# Mutations at the interface of a nanobody and a type II secretion system protein

## Sequences and site

Target, a type II secretion system protein from Verrucomicrobiales (possibly a single domain of it): MTLIGMSMFAVSGYREWQRGSEAARVLRMVYNAQRTYLAEHPTESVSSLTATKVIPYLSDNSSVMPTAIAIDGSDLTVKVSVSPPVLVDDDGNDYDPSGDTDDGLWDVGG

Starting binder, a 114-residue nanobody (VHH): QVQLQESGGGLVQAGGSLRLSCAASGSISSDDPMGWYRQAPGKQREFVAISQGSSAKYAGSVKGRFTISRDNAKNTVYLQMNSLEPEDTAVYYCNVSKGNREYWGQGTQVTVSA

Predicted structure:
């Protein structure tokens, strides 16, 4: 592997890290909204959560559910019916390319 | 099964007021969130206001101008819209969440002229 090849891998890794880190920020905001909602409605379970229940509790005052970006640049949506929330792809499959749900890349982190 | 019927939309000049109503059929508890979303042409449907239990929450763009209220005996939610601006022009949709199910009305058009 030449130094130029190592630099190209480092640039690719940085872009992946940026997308994964931004995805984690989105998930943490949604996670906090879930926790606030459930604290105010203690008889409800996580499985009853929907985007319309969570949106009013988003800390950035967004009026829409935020999205995130996959490694390949495709859009990911937030699944709010689990806690911590996870990202899903167009097929509805959970998206976490590292496979490590605690690293703070496309996940809430530890 | 829940069905929703919105009413009260129309044409109003900027600075004016409208009151929207949404009546729900079916079994609805005061703890089931009922509220309003709106969609302008070419935009995503966005949150406006929601009522759940004794709580009301509003989108930042409408705070202080819009008021949501609820008559649980009639399964009806109201949106009082004051100080209307052209940017409030949209189809307004009523929503209720019951469990993990979402129910939507067909929408009522609100048009605010300059």
């Amino acid at each position: 592997m030449t130094l130029i090849g190592m630099s190209m891998f480092a640039v690719s890794g940085y872009r992946e890290w940026q997308r994964g880190s931004e995805a984690a920020r989105v998930l943490r905001m949604v996670y906090n909204a879930q926790r606030t909602y459930l604290a105010e409605h203690p008889t409800e379970s996580v499985s009853s959560l929907t985007a319309t229940k969570v949106i009013p509790y988003l800390s950035d005052n967004s009026s829409v559910m935020p999205t995130a970006i996959a490694i390949d640049g495709s859009d990911l949506t937030v699944k709010v019916s689990v806690s911590p929330p996870v990202l899903v792809d167009d097929d509805g499959n959970d998206y976490d390319p590292s496979g490590d749900t605690d690293d703070g890349l496309w996940d809430v982190g530890g | 099964q829940v069905q929703l019927q919105e009413s009260g939309g129309g044409l109003v000049q900027a600075g004016g007021s409208l009151r929207l109503s949404c009546a729900a059929s079916g079994s609805i508890s005061s703890d089931d969130p009922m509220g309003w979303y709106r969609q302008a042409p070419g935009k995503q449907r966005e949150f406006v206001a929601i009522s759940q239990g004794s709580s009301a929450k509003y989108a930042g763009s409408v705070k202080g101008r819009f008021t949501i209220s609820r008559d649980n005996a009639k399964n009806t939610v109201y949106l009082q819209m004051n100080s209307l601006e052209p940017e409030d022009t949209a189809v307004y949709y009523c929503n209720v969440s019951k469990g993990n199910r979402e129910y939507w009305g067909q929408g009522t058009q609100v048009t605010v002229s300059a």

The site comprised a helical surface, including target Tyr37, Thr52, Lys53, Pro56 and Tyr57, and loops carrying His41, Glu44, Thr50, Ser63 and Val64. In the starting model, the binder's CDR2 reached His41 and Pro56, while CDR3 lay against Thr50, Thr52 and Lys53. The nanobody framework also took part, chiefly around target Thr52 and Ser63. Residues are numbered sequentially along each chain, not by an antibody scheme.

All structures and binding effects described here were computed, and none was measured. Each design was built on and compared with the best one so far, called the template. Mutations always refer to the binder.

## CDR1 and CDR2 against the helical surface

Design 1 carried Pro33→Asp/Lys57→Asp, and predicted binding deteriorated sharply. In the template, Pro33 of CDR1 rested on target Lys53, and Lys57 of CDR2 lay against target Pro56 and Tyr57. The variant could not be placed reliably, so its contacts were unknown. Short, charged aspartates are plausibly poor substitutes for side chains that pack through their hydrocarbon portions. The starting sequence remained the template.

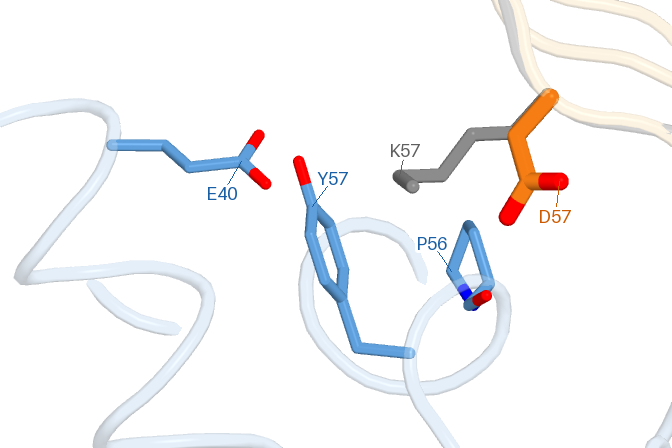
Lys57→Asp, laid onto the template's pose near target Glu40, Pro56 and Tyr57, with the old side chain gray, the new one orange and target residues blue. Only one of the repeated predictions is pictured each time, with dashes for its possible hydrogen bonds; the text follows the consensus of the predictions, so the two can differ.

Design 2 introduced Asp31→Asn/Pro33→Asn in CDR1, and its computed affinity improved over the template. Asp31 had only grazed target Glu44, whereas Asn31 hydrogen-bonded through its backbone to target His41. Asn33 exchanged the proline's packing on Lys53 for hydrogen bonds to target His41 and Tyr57. A neutral amide can both donate and accept hydrogen bonds, which may suit this polar pair.

The pose also shifted. Binder Glu46 gained a hydrogen bond to target Ser63, and binder Gly60 formed a backbone bond with target Asn61. Binder Gln52 lost its contacts with target Tyr37 and its hydrogen bond to His41, and settled against Glu40. The gain could not be assigned to either mutation alone, and both were carried forward.

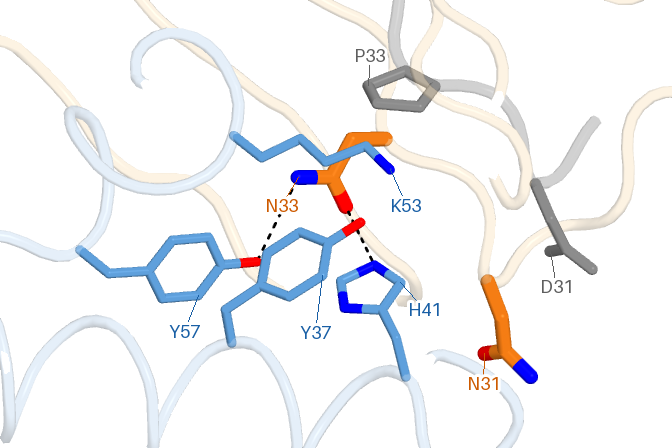
Asp31→Asn/Pro33→Asn, with target Tyr37, His41, Lys53 and Tyr57.

In design 3, Ile50→Tyr/Ser97→Gly was predicted to weaken the interaction greatly. The larger Tyr50 in CDR2 kept the isoleucine's contact with target Pro56 and also packed against Tyr57, but binder Asn33 lost its hydrogen bond to that same tyrosine. In CDR3, Gly97 gave up the serine's packing on target Lys53. The new ring may have disturbed a useful polar contact, and glycine may have loosened the loop. Neither was kept.

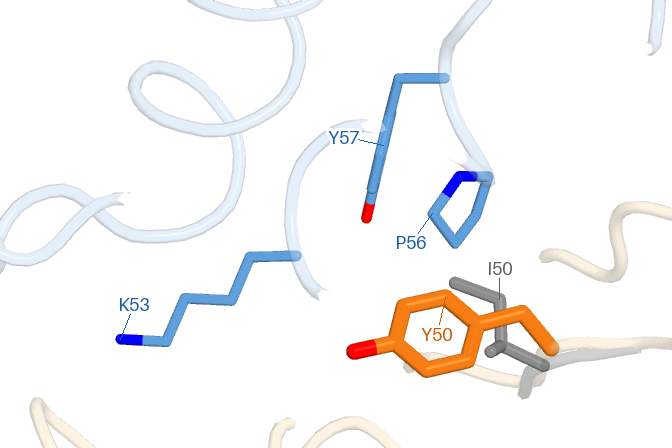
Ile50→Tyr, with target Lys53, Pro56 and Tyr57.

## CDR3 at the target threonines

Design 4, Lys57→Tyr/Glu102→Ile, gave a large loss of predicted affinity. In the template, Lys57 packed on target Tyr57, while Glu102 of CDR3 hydrogen-bonded to target Thr50 and lay against Thr50, Thr52 and Lys53. No dependable pose emerged for the variant. Isoleucine cannot accept a hydrogen bond from a threonine hydroxyl, which offered one explanation, although the rigid ring at position 57 could also have contributed. The template was unchanged.

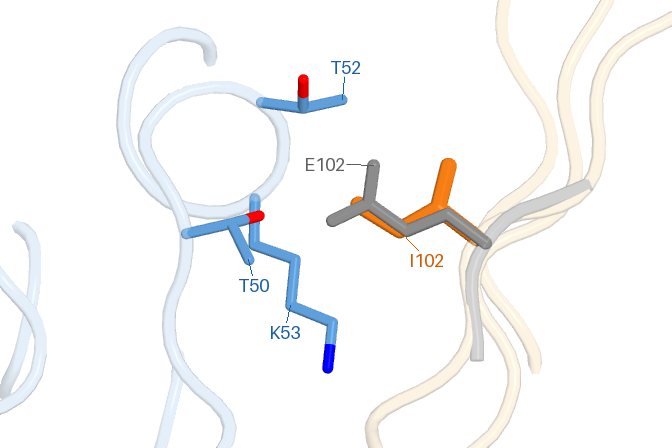
Glu102→Ile, laid onto the template's pose beside target Thr50, Thr52 and Lys53.

For design 5, Asn95→Ser/Glu102→Arg, modelled binding deteriorated severely. Asn95, at the base of CDR3, had made only marginal contact with target Thr52, so Glu102 had more to lose. Arginine replaced a hydrogen-bond acceptor with a donor and would have put a positive charge near target Lys53. This remained an inference because the variant's placement was uncertain, and the pair was dropped.

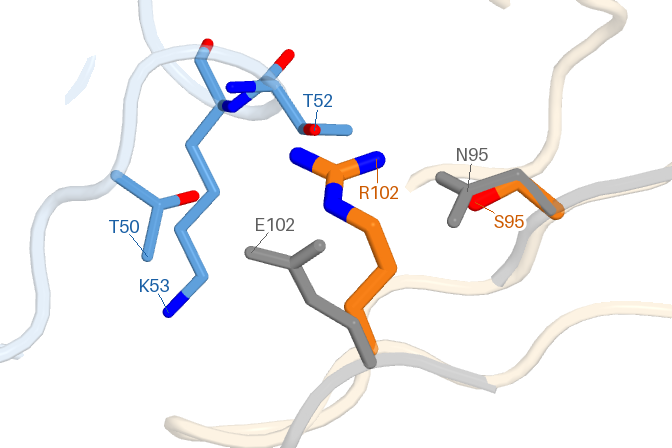
Asn95→Ser/Glu102→Arg, laid onto the template's pose near target Thr50, Thr52 and Lys53.

## CDR2 beside the Asn61–Ser63 loop

Design 6 combined Tyr58→Arg/Ala59→Leu, and its affinity in silico fell far below the template's. Tyr58 had brushed target Asn61, whereas Arg58 found no stable partner. Leu59 packed on target Ser63 as the alanine had, but the backbone hydrogen bond between binder Gly60 and target Asn61 disappeared. Such bonds require the main chains to approach closely, which these mutations may have prevented. Both were discarded.

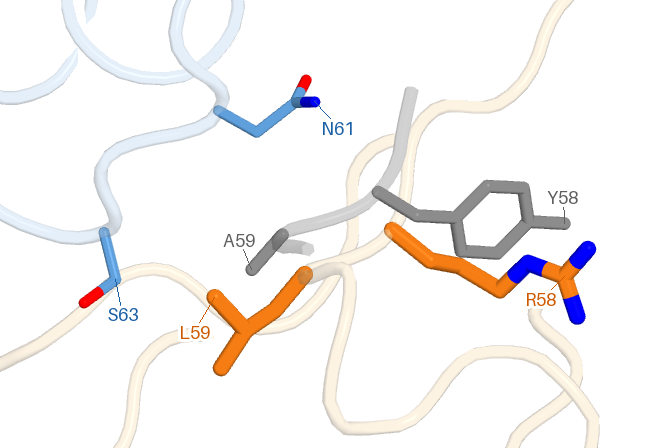
Tyr58→Arg/Ala59→Leu, with target Asn61 and Ser63.

The mutations of design 7, Asn33→Thr/Ala59→His, were expected to weaken the interaction substantially. The variant had no well-defined binding mode. The shorter, branched threonine may have failed to bridge target His41 and Tyr57 as Asn33 did, and histidine may have been too bulky where Ala59 met target Ser63. Design 2 stayed as the template.

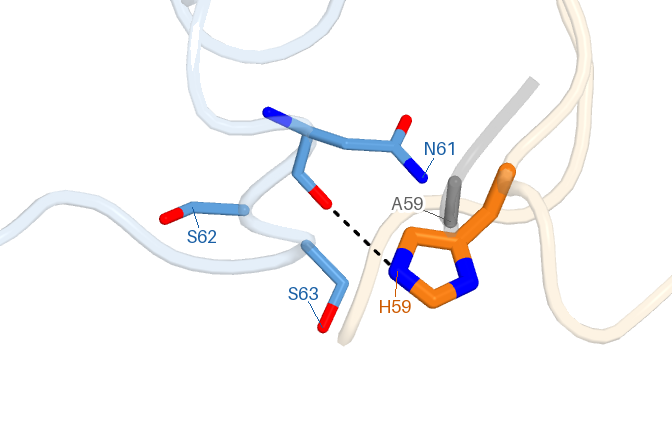
Ala59→His, with target Asn61, Ser62 and Ser63.

## Contacts from Glu40 to Lys53

Design 8, Ser97→Pro/Gly99→Lys, produced a gain in predicted affinity. Pro97 preserved the packing on target Lys53. Lys99 kept the glycine's backbone hydrogen bond to Lys53 and added packing against target Glu44. Nearby, binder Lys98 gained a backbone bond to Lys53, and Glu102 gained a hydrogen bond to target Thr52. Introducing proline and removing glycine both restrict a backbone, so the pair may have held CDR3 in a shape suited to the site. Both mutations entered the template.

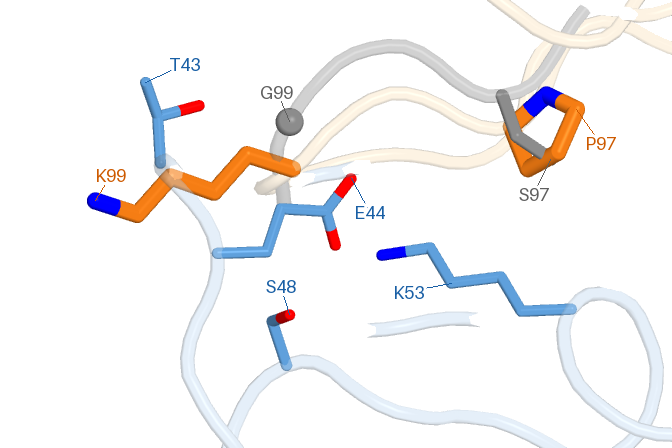
Ser97→Pro/Gly99→Lys, with target Thr43, Glu44, Ser48 and Lys53.

With Gln52→His/Asn95→Leu in design 9, predicted binding improved. Gln52 in CDR2 had simply rested on target Glu40, whereas His52 both packed against it and formed a hydrogen bond, as an imidazole readily does with a carboxylate. Leu95 turned a marginal contact with target Thr52 into packing, plausibly helped by the threonine's methyl group. Binder Ile50 lost a contact with target Tyr57. The separate contributions were not resolved, and the pair was carried forward.

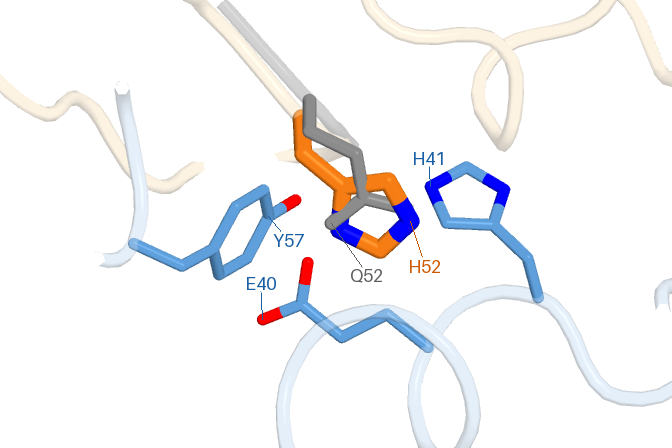
Gln52→His, with target Glu40, His41 and Tyr57.

Design 10 carried Asn33→Gln/Glu102→Tyr, and its computed affinity declined steeply relative to the template. The mutations altered both the bridge from Asn33 to target His41 and Tyr57 and the hydrogen bonds from Glu102 to target Thr50 and Thr52. The variant could not be positioned with confidence. Both replacements can form hydrogen bonds, so their greater length, or the loss of the glutamate's charge, may have been the obstacle. Neither was adopted.

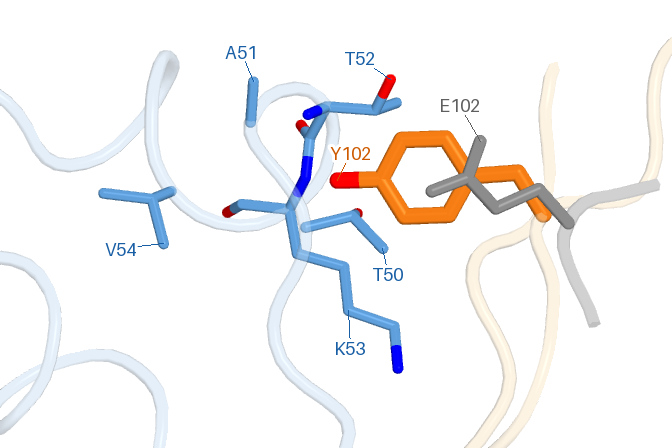
Glu102→Tyr, laid onto the template's pose beside target Thr50, Thr52 and Lys53.

## The CDR2 flank and the ends of CDR3

In design 11, Tyr58→Asn/Leu95→Glu was predicted to weaken the interaction. Asn58, like the tyrosine, only skimmed target Asn61, and Glu95 largely lost the leucine's packing on target Thr52. Binder Lys57 moved off target Tyr57 to pack on Pro56 and hydrogen-bond to the backbones of Pro56 and Leu58, while binder Glu46 lost its bond to target Ser63. The new contacts apparently did not compensate, perhaps because a carboxylate was a poor substitute for nonpolar packing. Design 9 remained the template.

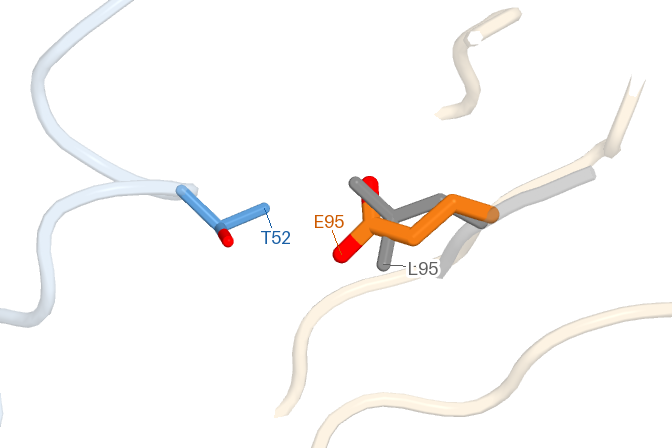
Leu95→Glu, with target Thr52.

Design 12, Lys57→Gly/Tyr58→Arg, resulted in a large predicted loss of affinity. Glycine removed the side chain that had lain on target Tyr57, Arg58 made only slight contact with target Asn61, and binder Ala59 no longer packed on target Ser63. This stretch of CDR2 appeared to lose its grip, although Arg58 had also featured in design 6 and the glycine could not be singled out. The pair was not retained.

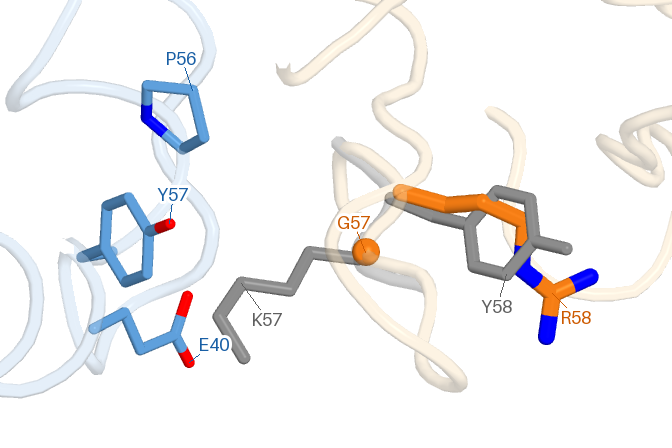
Lys57→Gly/Tyr58→Arg, with target Glu40, Pro56 and Tyr57.

For design 13, Tyr58→Phe/Leu95→Phe, modelled binding deteriorated. Phe58 stayed at the margin of target Asn61, and Phe95 scarcely reached target Thr52, where leucine had packed. Together with design 11, this suggested that shape mattered at position 95 as well as hydrophobicity. Both designs, however, also removed Tyr58, which might have had a role that its contacts did not reveal. The template stood.

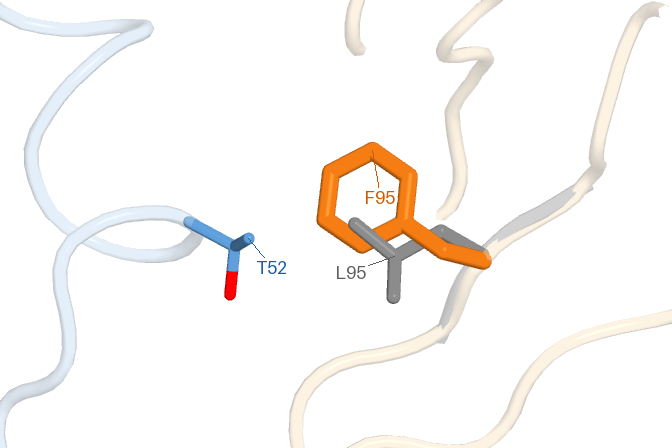
Leu95→Phe, with target Thr52.

Design 14 introduced Lys57→Ile/Glu102→Asn, and its affinity in silico dropped far below the template's. No reliable pose was obtained. Branched isoleucine may not have lain along target Tyr57 as the flexible lysine did. Asparagine, though polar, is shorter than glutamate and uncharged, and may not have engaged target Thr50 and Thr52. Both mutations were set aside.

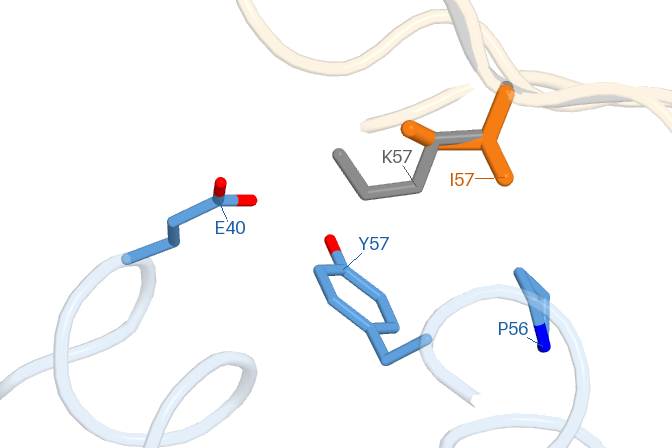
Lys57→Ile, laid onto the template's pose near target Glu40, Pro56 and Tyr57.

## CDR1 and the CDR3 tip near His41 and Lys53

The mutations of design 15, Asn33→Leu/Pro97→Phe, were predicted to weaken the interaction greatly. Leu33 packed on target His41 but could not reproduce the asparagine's hydrogen bonds to His41 and Tyr57. Phe97 kept contact with target Lys53 and extended to Thr52, yet its neighbors suffered: binder Leu95 left Thr52, Lys98 lost its backbone bond to Lys53, and Lys99 left Glu44. The bulky ring may have displaced the loop. The pair was not carried forward.

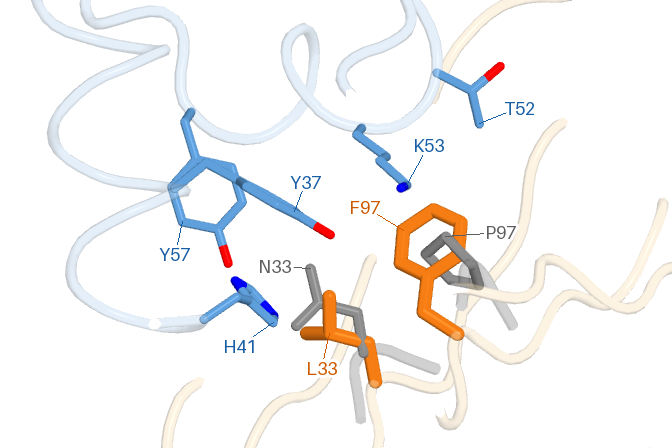
Asn33→Leu/Pro97→Phe, with target Tyr37, His41, Thr52, Lys53 and Tyr57.

Design 16, Lys98→Gln/Lys99→Asp, left predicted affinity about level with the template. Gln98 lost the backbone bond to target Lys53 and only grazed Glu44. Asp99 kept its backbone bond to Lys53 and replaced packing on Glu44 with a backbone bond to it, despite bringing like charges close together. Binder Glu102 lost its hydrogen bond to target Thr52. The contacts did not readily explain the parity, but it suggested that neither lysine was essential. The template was retained.

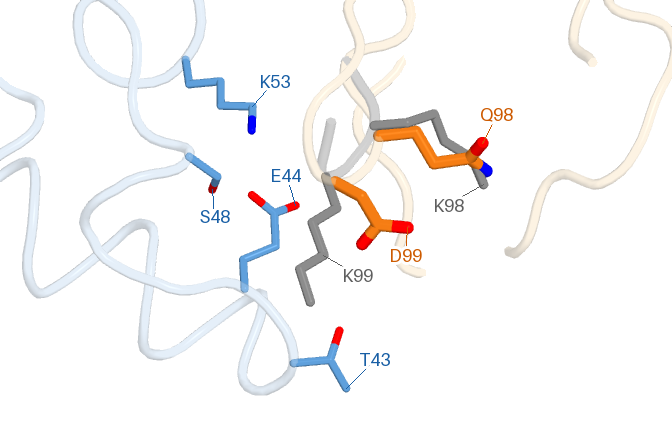
Lys98→Gln/Lys99→Asp, with target Thr43, Glu44, Ser48 and Lys53.

## The resulting interface

Design 9 was the best overall, carrying Asp31→Asn/Pro33→Asn/Gln52→His/Asn95→Leu/Ser97→Pro/Gly99→Lys. It was predicted to bind far better than the starting nanobody, with a confidently modelled interface.

Final binder sequence: QVQLQESGGGLVQAGGSLRLSCAASGSISSNDNMGWYRQAPGKQREFVAISHGSSAKYAGSVKGRFTISRDNAKNTVYLQMNSLEPEDTAVYYCLVPKKNREYWGQGTQVTVSA

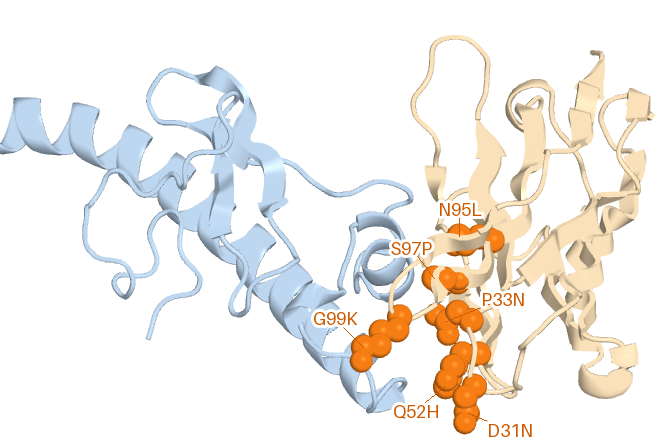
The whole final complex, with the target pale blue, the binder pale orange and side chains that differ from the start shown as orange spheres.

Because mutations came in pairs, preferences at single positions remained inferences. The predictions favored closely fitted polar side chains on the binder: asparagine at 33 for target His41 and Tyr57, histidine at 52 for target Glu40, and glutamate at 102 for target Thr50 and Thr52. For packing, they favored leucine at 95 against Thr52, proline at 97 against Lys53, isoleucine at 50 against Pro56, and lysine at 57 along Tyr57. Binder positions 98 and 99 bound Lys53 through their backbones and appeared more tolerant.

The framework carried the rest of the interface and was never varied. Binder Tyr37 and Trp104 met target Thr52, Phe47 covered Ile55, Pro56 and Ser63, and Gln44, Glu46 and Gly60 held the loop from Asn61 to Val64, beside the small Ala59 of CDR2.

The predictions disfavored every design that replaced binder Asn33, Lys57, Tyr58 or Glu102, and those that enlarged Ala59 or placed an aromatic ring at 50, 95 or 97. Added bulk tended to cost contacts nearby, and the favored designs instead combined well-placed hydrogen bonds with compact packing around target Thr52 and Lys53.